The target is a PepSY domain-containing protein from Caulobacteraceae.

Target sequence: MSRLVLTFAALAVLTPAIGHASSPDAWAAFQADVRAKCLAAAQAQGMKTPEVIVHPLGTEAYGVAVLREGTDKRICVYGKQSKKVELTPAT

Starting nanobody, numbered sequentially like the target: QVQLQESGGGLVQAGGSLRLSCAASGSIFDDALVGWYRQAPGKQREFVAISIMGVSKYAGSVKGRFTISRDNAKNTVYLQMNSLEPEDTAVYYCNVRQGYGAYWGQGTQVTVSA

Predicted structure:
């Protein structure tokens, strides 16, 4: 009986919720996810090795990054809840 | 700390144009995320336009009609609004996000009559 409770409690302690920005590590993980997903979206649309500049705040609902490569510049928005990105078309 | 003051709102007939200005009390960073939002009576505040580092994104309802711009020498953000429709009637708010600070203006009323 007591061993099942320990297993349950240990699992809950060891799996912090992704997407809760409660620590410096969670903030770094968020910015890394924005960077990685925005880079992947840019490469899927034909950019090679763009510079990725992640805004420290974004908006209330979205992470925001700028993708730059030569004269190609785009905004990537990252849904803070969905963790999905949208990249603006080439201008 | 940055304080923002919107101006240029008013009453205009449908099809008309207005230019909103947002004057900042201090420097707007080159990498600032600047934006315009609006709130119609009884509705939640909604995204209109954002710009960062010379790239802009618009809400679908205003794309092709509205243009966000900025003049860093004047510490001013602009919203050029063309082909205005009655549905554009709202209080318009300027927003600047730089460093770890988010700053809002008090808003300017835009009213578009049929």
């Amino acid at each position: 009986m007591s061993r099942l409770v320990l297993t349950f409690a240990a699992l809950a302690v060891l799996t912090p919720a992704i997407g809760h920005a409660s620590s410096p590590d969670a903030w770094a993980a968020f910015q890394a996810d924005v960077r990685a997903k925005c880079l992947a979206a840019a490469q899927a649309q034909g950019m090679k090795t763009p510079e990725v500049i992640v805004h420290p705040l974004g908006t209330e609902a979205y992470g925001v990054a700028v993708l730059r490569e030569g004269t190609d510049k785009r905004i990537c928005v990252y849904g803070k809840q969905s963790k999905k990105v949208e990249l603006t078309p080439a201008t | 700390q940055v304080q923002l003051q919107e101006s240029g709102g008013g009453l205009v007939q449908a099809g008309g144009s207005l230019r909103l200005s947002c004057a900042a009390s201090g420097s707007i960073f080159d990498d600032a995320l600047v934006g315009w939002y609006r709130q119609a009576p009884g509705k939640q505040r909604e995204f209109v336009a954002i710009s960062i580092m010379g790239v802009s994104k618009y809400a679908g309802s205003v794309k092709g009609r509205f243009t966000i711009s900025r003049d860093n020498a004047k510490n001013t953000v602009y919203l050029q609004m063309n082909s205005l429709e009655p549905e554009d009637t709202a209080v318009y708010y300027c927003n600047v996000r730089q460093g770890y600070g988010a700053y809002w203006g008090q808003g300017t009323q835009v009213t578009v009559s049929a």

Every structure and binding outcome here is a computed prediction, and nothing was measured.

The first candidate carries R97T in the binder's CDR3. R97 makes a backbone hydrogen bond with target H55, bonds to the backbone of target G58 and rests against T59. With this substitution, predicted affinity falls. The binder shifts to a different pose, where T97 only leans on target H55, so threonine may be unable to maintain the bonds to this loop.

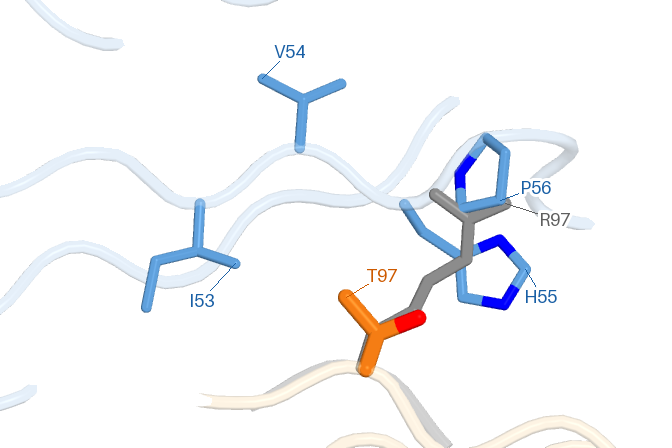
R97T near target I53, V54, H55 and P56, with the old binder overlaid on the new pose, the old side chain gray, the new one orange and target residues blue. Each close-up shows one of several predicted models, with close polar atoms joined by dashes; only those that persist from model to model count as bonds in the text.

The starting design remains the template, the best design so far. Next comes Q98N, shortening a CDR3 residue that grazes target H55. The result is a large predicted loss, with no reliable pose. So faint a contact does not explain it.

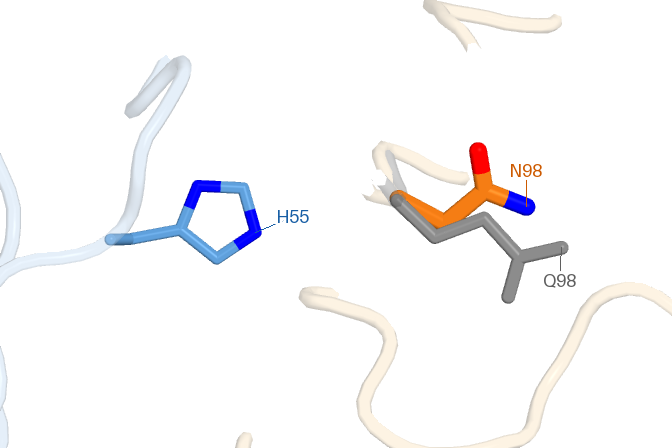
Q98N beside target H55.

G99M adds a long side chain where the binder brushes target P56 and L57. The model reports essentially unaltered binding. M99 finds no lasting partner, while binder R97 gains packing on target G58 and binder Y100 loses it on P56, perhaps an even trade. G99 stays.

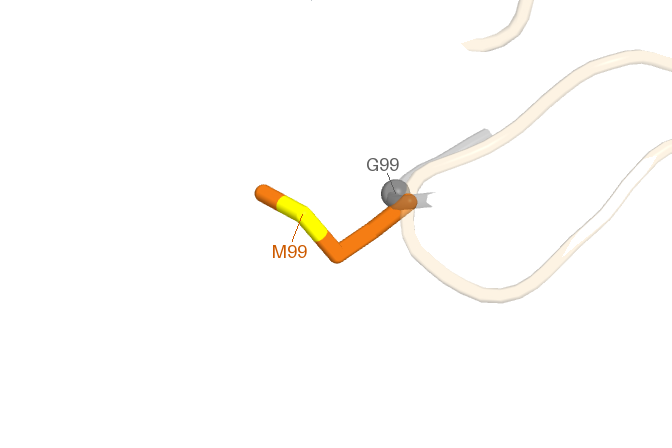
G99M, with no target residue near enough to draw.

In CDR2, S56T replaces a serine that just reaches target I75. This mutant should bind less avidly than the template. T56 only skims target I75 and T88, which leaves the decline unexplained.

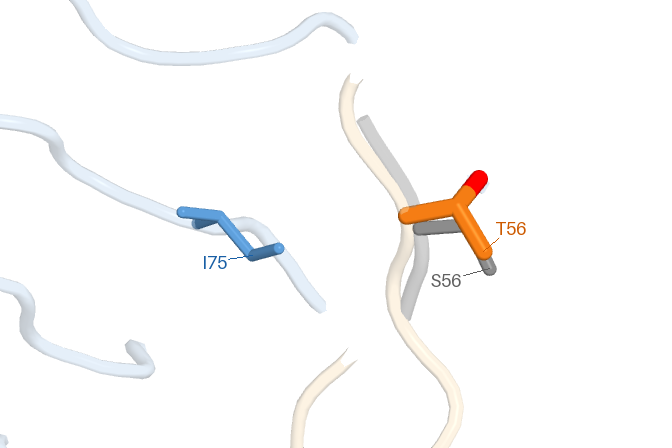
S56T beside target I75.

The next candidate combines R97N, Y100F and G101D. R97 holds the target's H55, G58 and T59, Y100 lies against its P56, and G101 grazes its L57. Predicted binding improves, and this becomes the template. N97 keeps both hydrogen bonds and packs on target L57, F100 adds target W27 to its P56 contact, and D101 remains peripheral. The extra aromatic packing could help, but no single substitution can be credited.

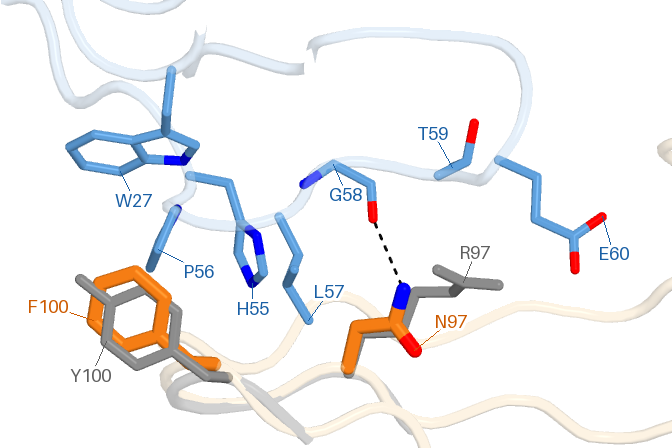
R97N and Y100F with target W27 and the H55 to E60 loop.

N97Y puts a ring where asparagine bonds to target H55 and G58 and touches L57. Should the binder carry it, affinity is expected to fall sharply. No dependable pose emerges, possibly because a broad, rigid ring cannot fit against this loop.

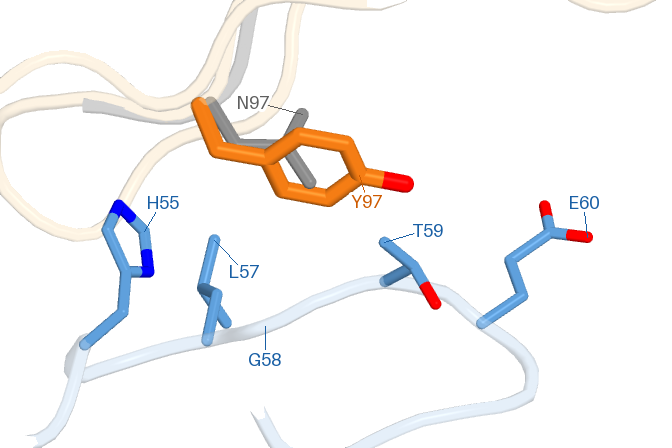
N97Y overlaid on the earlier pose, near target H55 and L57 to E60.

F100Y restores a hydroxyl to the binder ring that sits against target W27 and P56. The prediction is near parity. Y100 keeps P56 but loses W27, suggesting that the W27 contact is not essential here. The template retains F100.

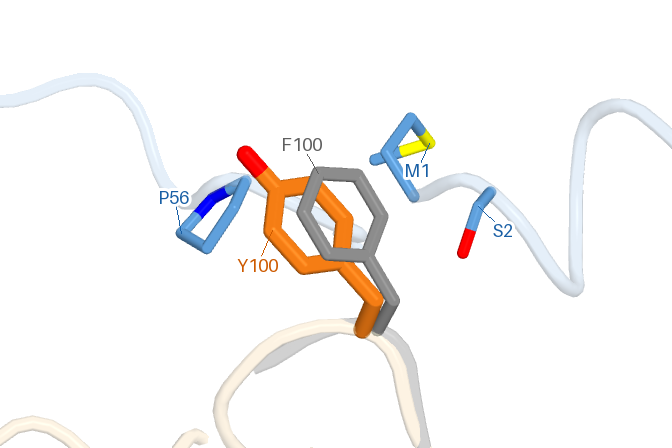
F100Y near target M1, S2 and P56, with the old binder overlaid on the new pose.

K57L, N97R and F100Y now come together. In CDR2, K57 lies on target V77 and T88 and forms a salt bridge with E86. N97 bonds to the target's H55 and G58, and F100 meets its W27 and P56. Modelled binding is about unchanged, so the template stands. L57 loses the salt bridge and makes only glancing contacts, R97 gains one with target E60, and Y100 touches both W27 and P56. Gains and losses may cancel.

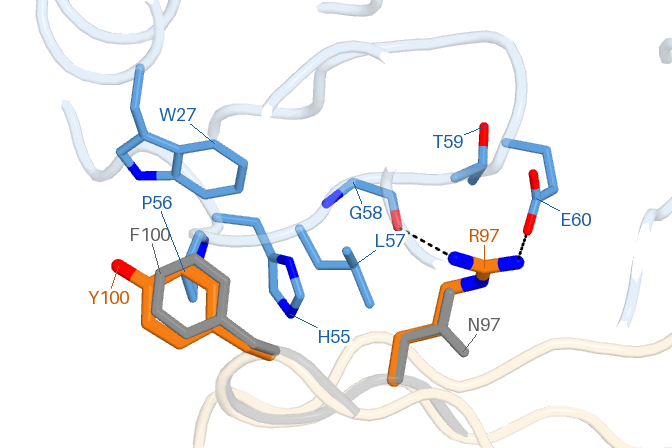
N97R and F100Y with target W27 and H55 to E60, with the old binder overlaid on the new pose.

L33S changes a CDR1 leucine nestled against target H55, G58 and V64. The mutant should bind far less avidly, and it cannot be placed with confidence. A small polar serine probably leaves this patch unfilled.

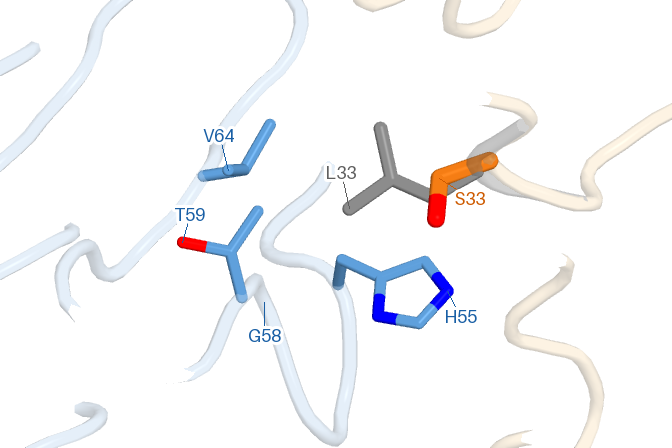
L33S overlaid on the earlier pose, near target H55, G58, T59 and V64.

Another candidate joins S56W, N97T and Q98N. S56 skims target I75 and T88, N97 bonds to target H55 and G58, and Q98 grazes that same histidine. Predicted binding deteriorates severely, leaving no trustworthy pose. Threonine at 97 and asparagine at 98 each fared poorly earlier, so the tryptophan's own effect is unknown.

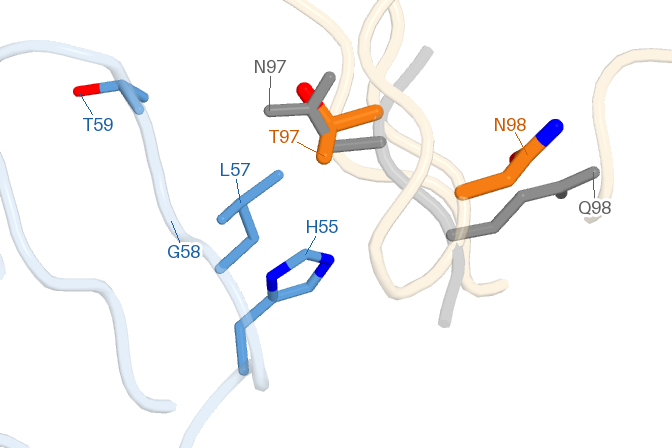
N97T and Q98N near target H55, L57, G58 and T59.

N97R is now tried alone, replacing the asparagine that bonds to target H55 and G58 and touches L57. With it, predicted affinity rises, making this the template. R97 keeps the backbone bond with target H55 and packs on T59. Its longer reach may suit the loop, though the contacts alone do not account for the gain. Only Y100F and G101D now separate the template from the start.

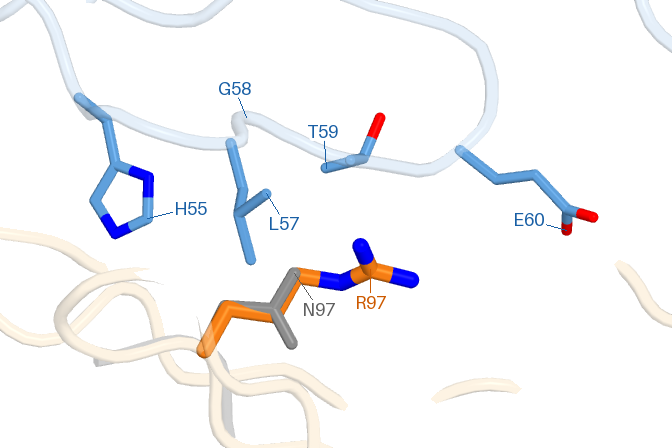
N97R with target H55 and L57 to E60.

G99T replaces the binder glycine that lightly meets target H55, P56 and L57. The outcome is a predicted loss. T99 still brushes P56 and L57, so contacts say little. Since methionine was tolerated, threonine's branching close to the backbone may be what troubles CDR3.

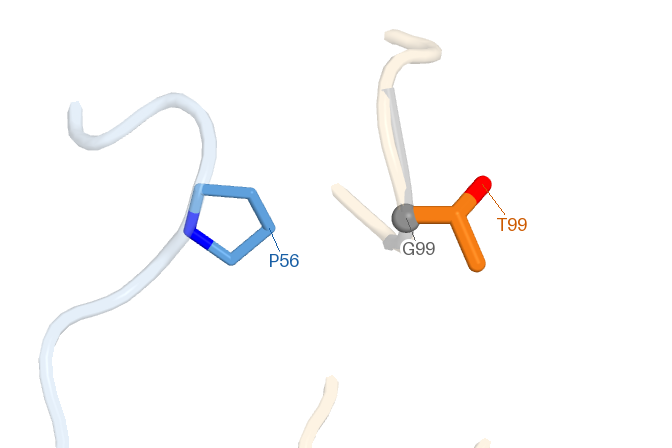
G99T beside target P56.

D31P, K57R and R97Y follow as a set. D31, in CDR1, grazes target H55, K57 rests on target V77 and T88, and R97 engages target H55 and T59. The model reports greatly impaired binding and no credible pose. Tyrosine at 97 was damaging alone and may suffice to explain this, leaving the other two unresolved.

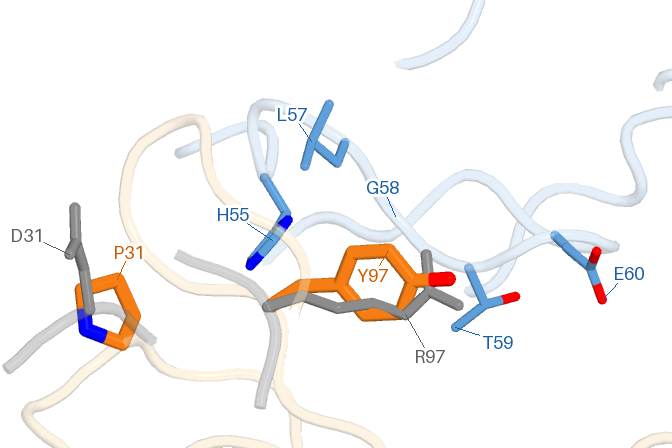
R97Y and D31P near target H55 and L57 to E60.

F100S removes the binder ring lying against target W27 and P56. This mutant is expected to bind less avidly. S100 loses both contacts and merely brushes target L57. Because tyrosine and phenylalanine performed alike, the useful feature seems to be a ring covering P56.

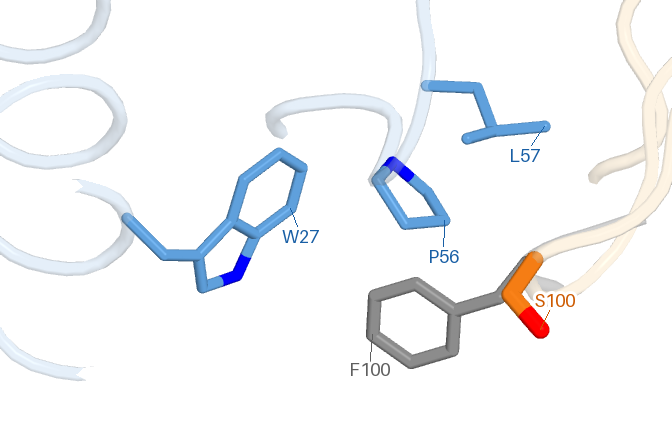
F100S with target W27, P56 and L57.

K57Y exchanges the CDR2 lysine, which in this template packs on target V77 and T88 without its earlier salt bridge. Computed binding improves, and the substitution is kept. Y57 lies against target Y62, I75, V77 and E86, and hydrogen bonds to E86. Tyrosine plausibly suits this mixed surface by offering a ring to the nonpolar side chains and a hydroxyl to the carboxylate. Nearby, binder I50 gains packing on target I75, binder V55 on target V66, and binder M53 forms a backbone bond with target K73.

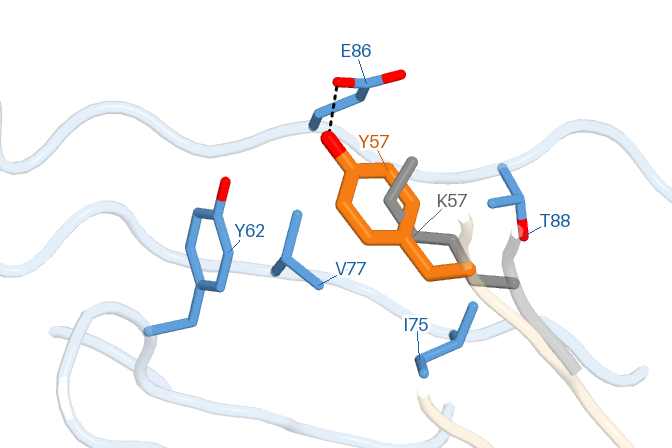
K57Y with target Y62, I75, V77, E86 and T88.

L33Y enlarges the CDR1 residue that contacts target H55, G58 and V64. Should the binder carry it, affinity is predicted to drop steeply. No reliable pose is found. As serine also fared badly, this site appears to need a nonpolar side chain of about leucine's size.

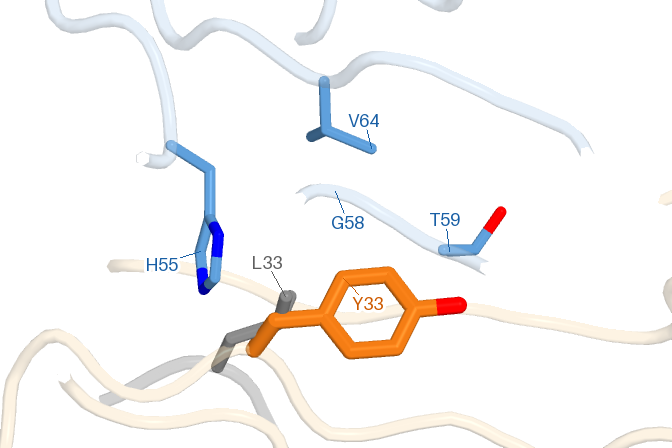
L33Y near target H55, G58, T59 and V64.

Y57A, F100Y and D101N make up the next candidate. Y57 covers target Y62, I75 and V77 and bonds to E86, F100 meets target W27 and P56, and D101 grazes target L57. The predicted loss is large. A57 only skims target I75 and T88, and the recently gained contacts of binder M53 and V55 disappear. Y100 keeps only target P56, and N101 stays peripheral. Losing the ring at 57 is the likeliest cause, given that F100Y was neutral earlier, but it is not isolated.

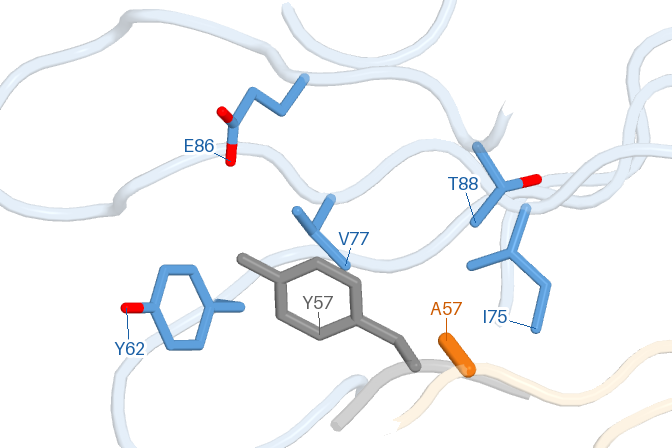
Y57A with target Y62, I75, V77, E86 and T88.

The best design overall carries K57Y, Y100F and G101D, with R97 as at the start. It is predicted to bind far better than the starting nanobody, through a confidently modelled interface.

Final sequence: QVQLQESGGGLVQAGGSLRLSCAASGSIFDDALVGWYRQAPGKQREFVAISIMGVSYYAGSVKGRFTISRDNAKNTVYLQMNSLEPEDTAVYYCNVRQGFDAYWGQGTQVTVSA

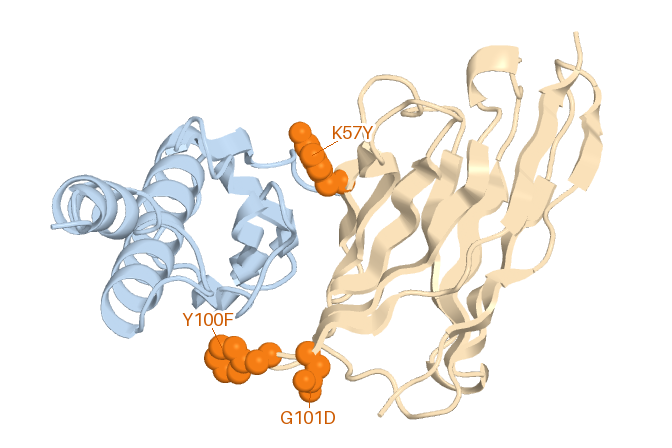
The final complex, with the target pale blue, the binder pale orange and side chains that differ from the start as orange spheres.

The predictions favor a binder that covers the target's strands while holding its H55 to E60 loop. On the strands, binder position 57 does best with tyrosine, packing on target Y62, I75 and V77 and bonding to E86. Nonpolar CDR2 residues I50, I52, M53 and V55, never varied here, together cover target I53, V66 and I75. The framework contributes too, with F47 on target Y62 and R45 forming a salt bridge with target E60.

At the loop, the favored residues are leucine at 33 against target H55, G58 and V64, arginine at 97 bonding to target H55 and G58, and an aromatic ring at 100 over target P56, with phenylalanine also reaching W27. D101 is retained, but its individual value is unknown.

The predictions disfavor serine or tyrosine at binder position 33, threonine or tyrosine at 97, serine at 100 and probably alanine at 57. They also favor leaving S56, Q98 and G99 alone, since even residues that hardly meet the target can be costly to change.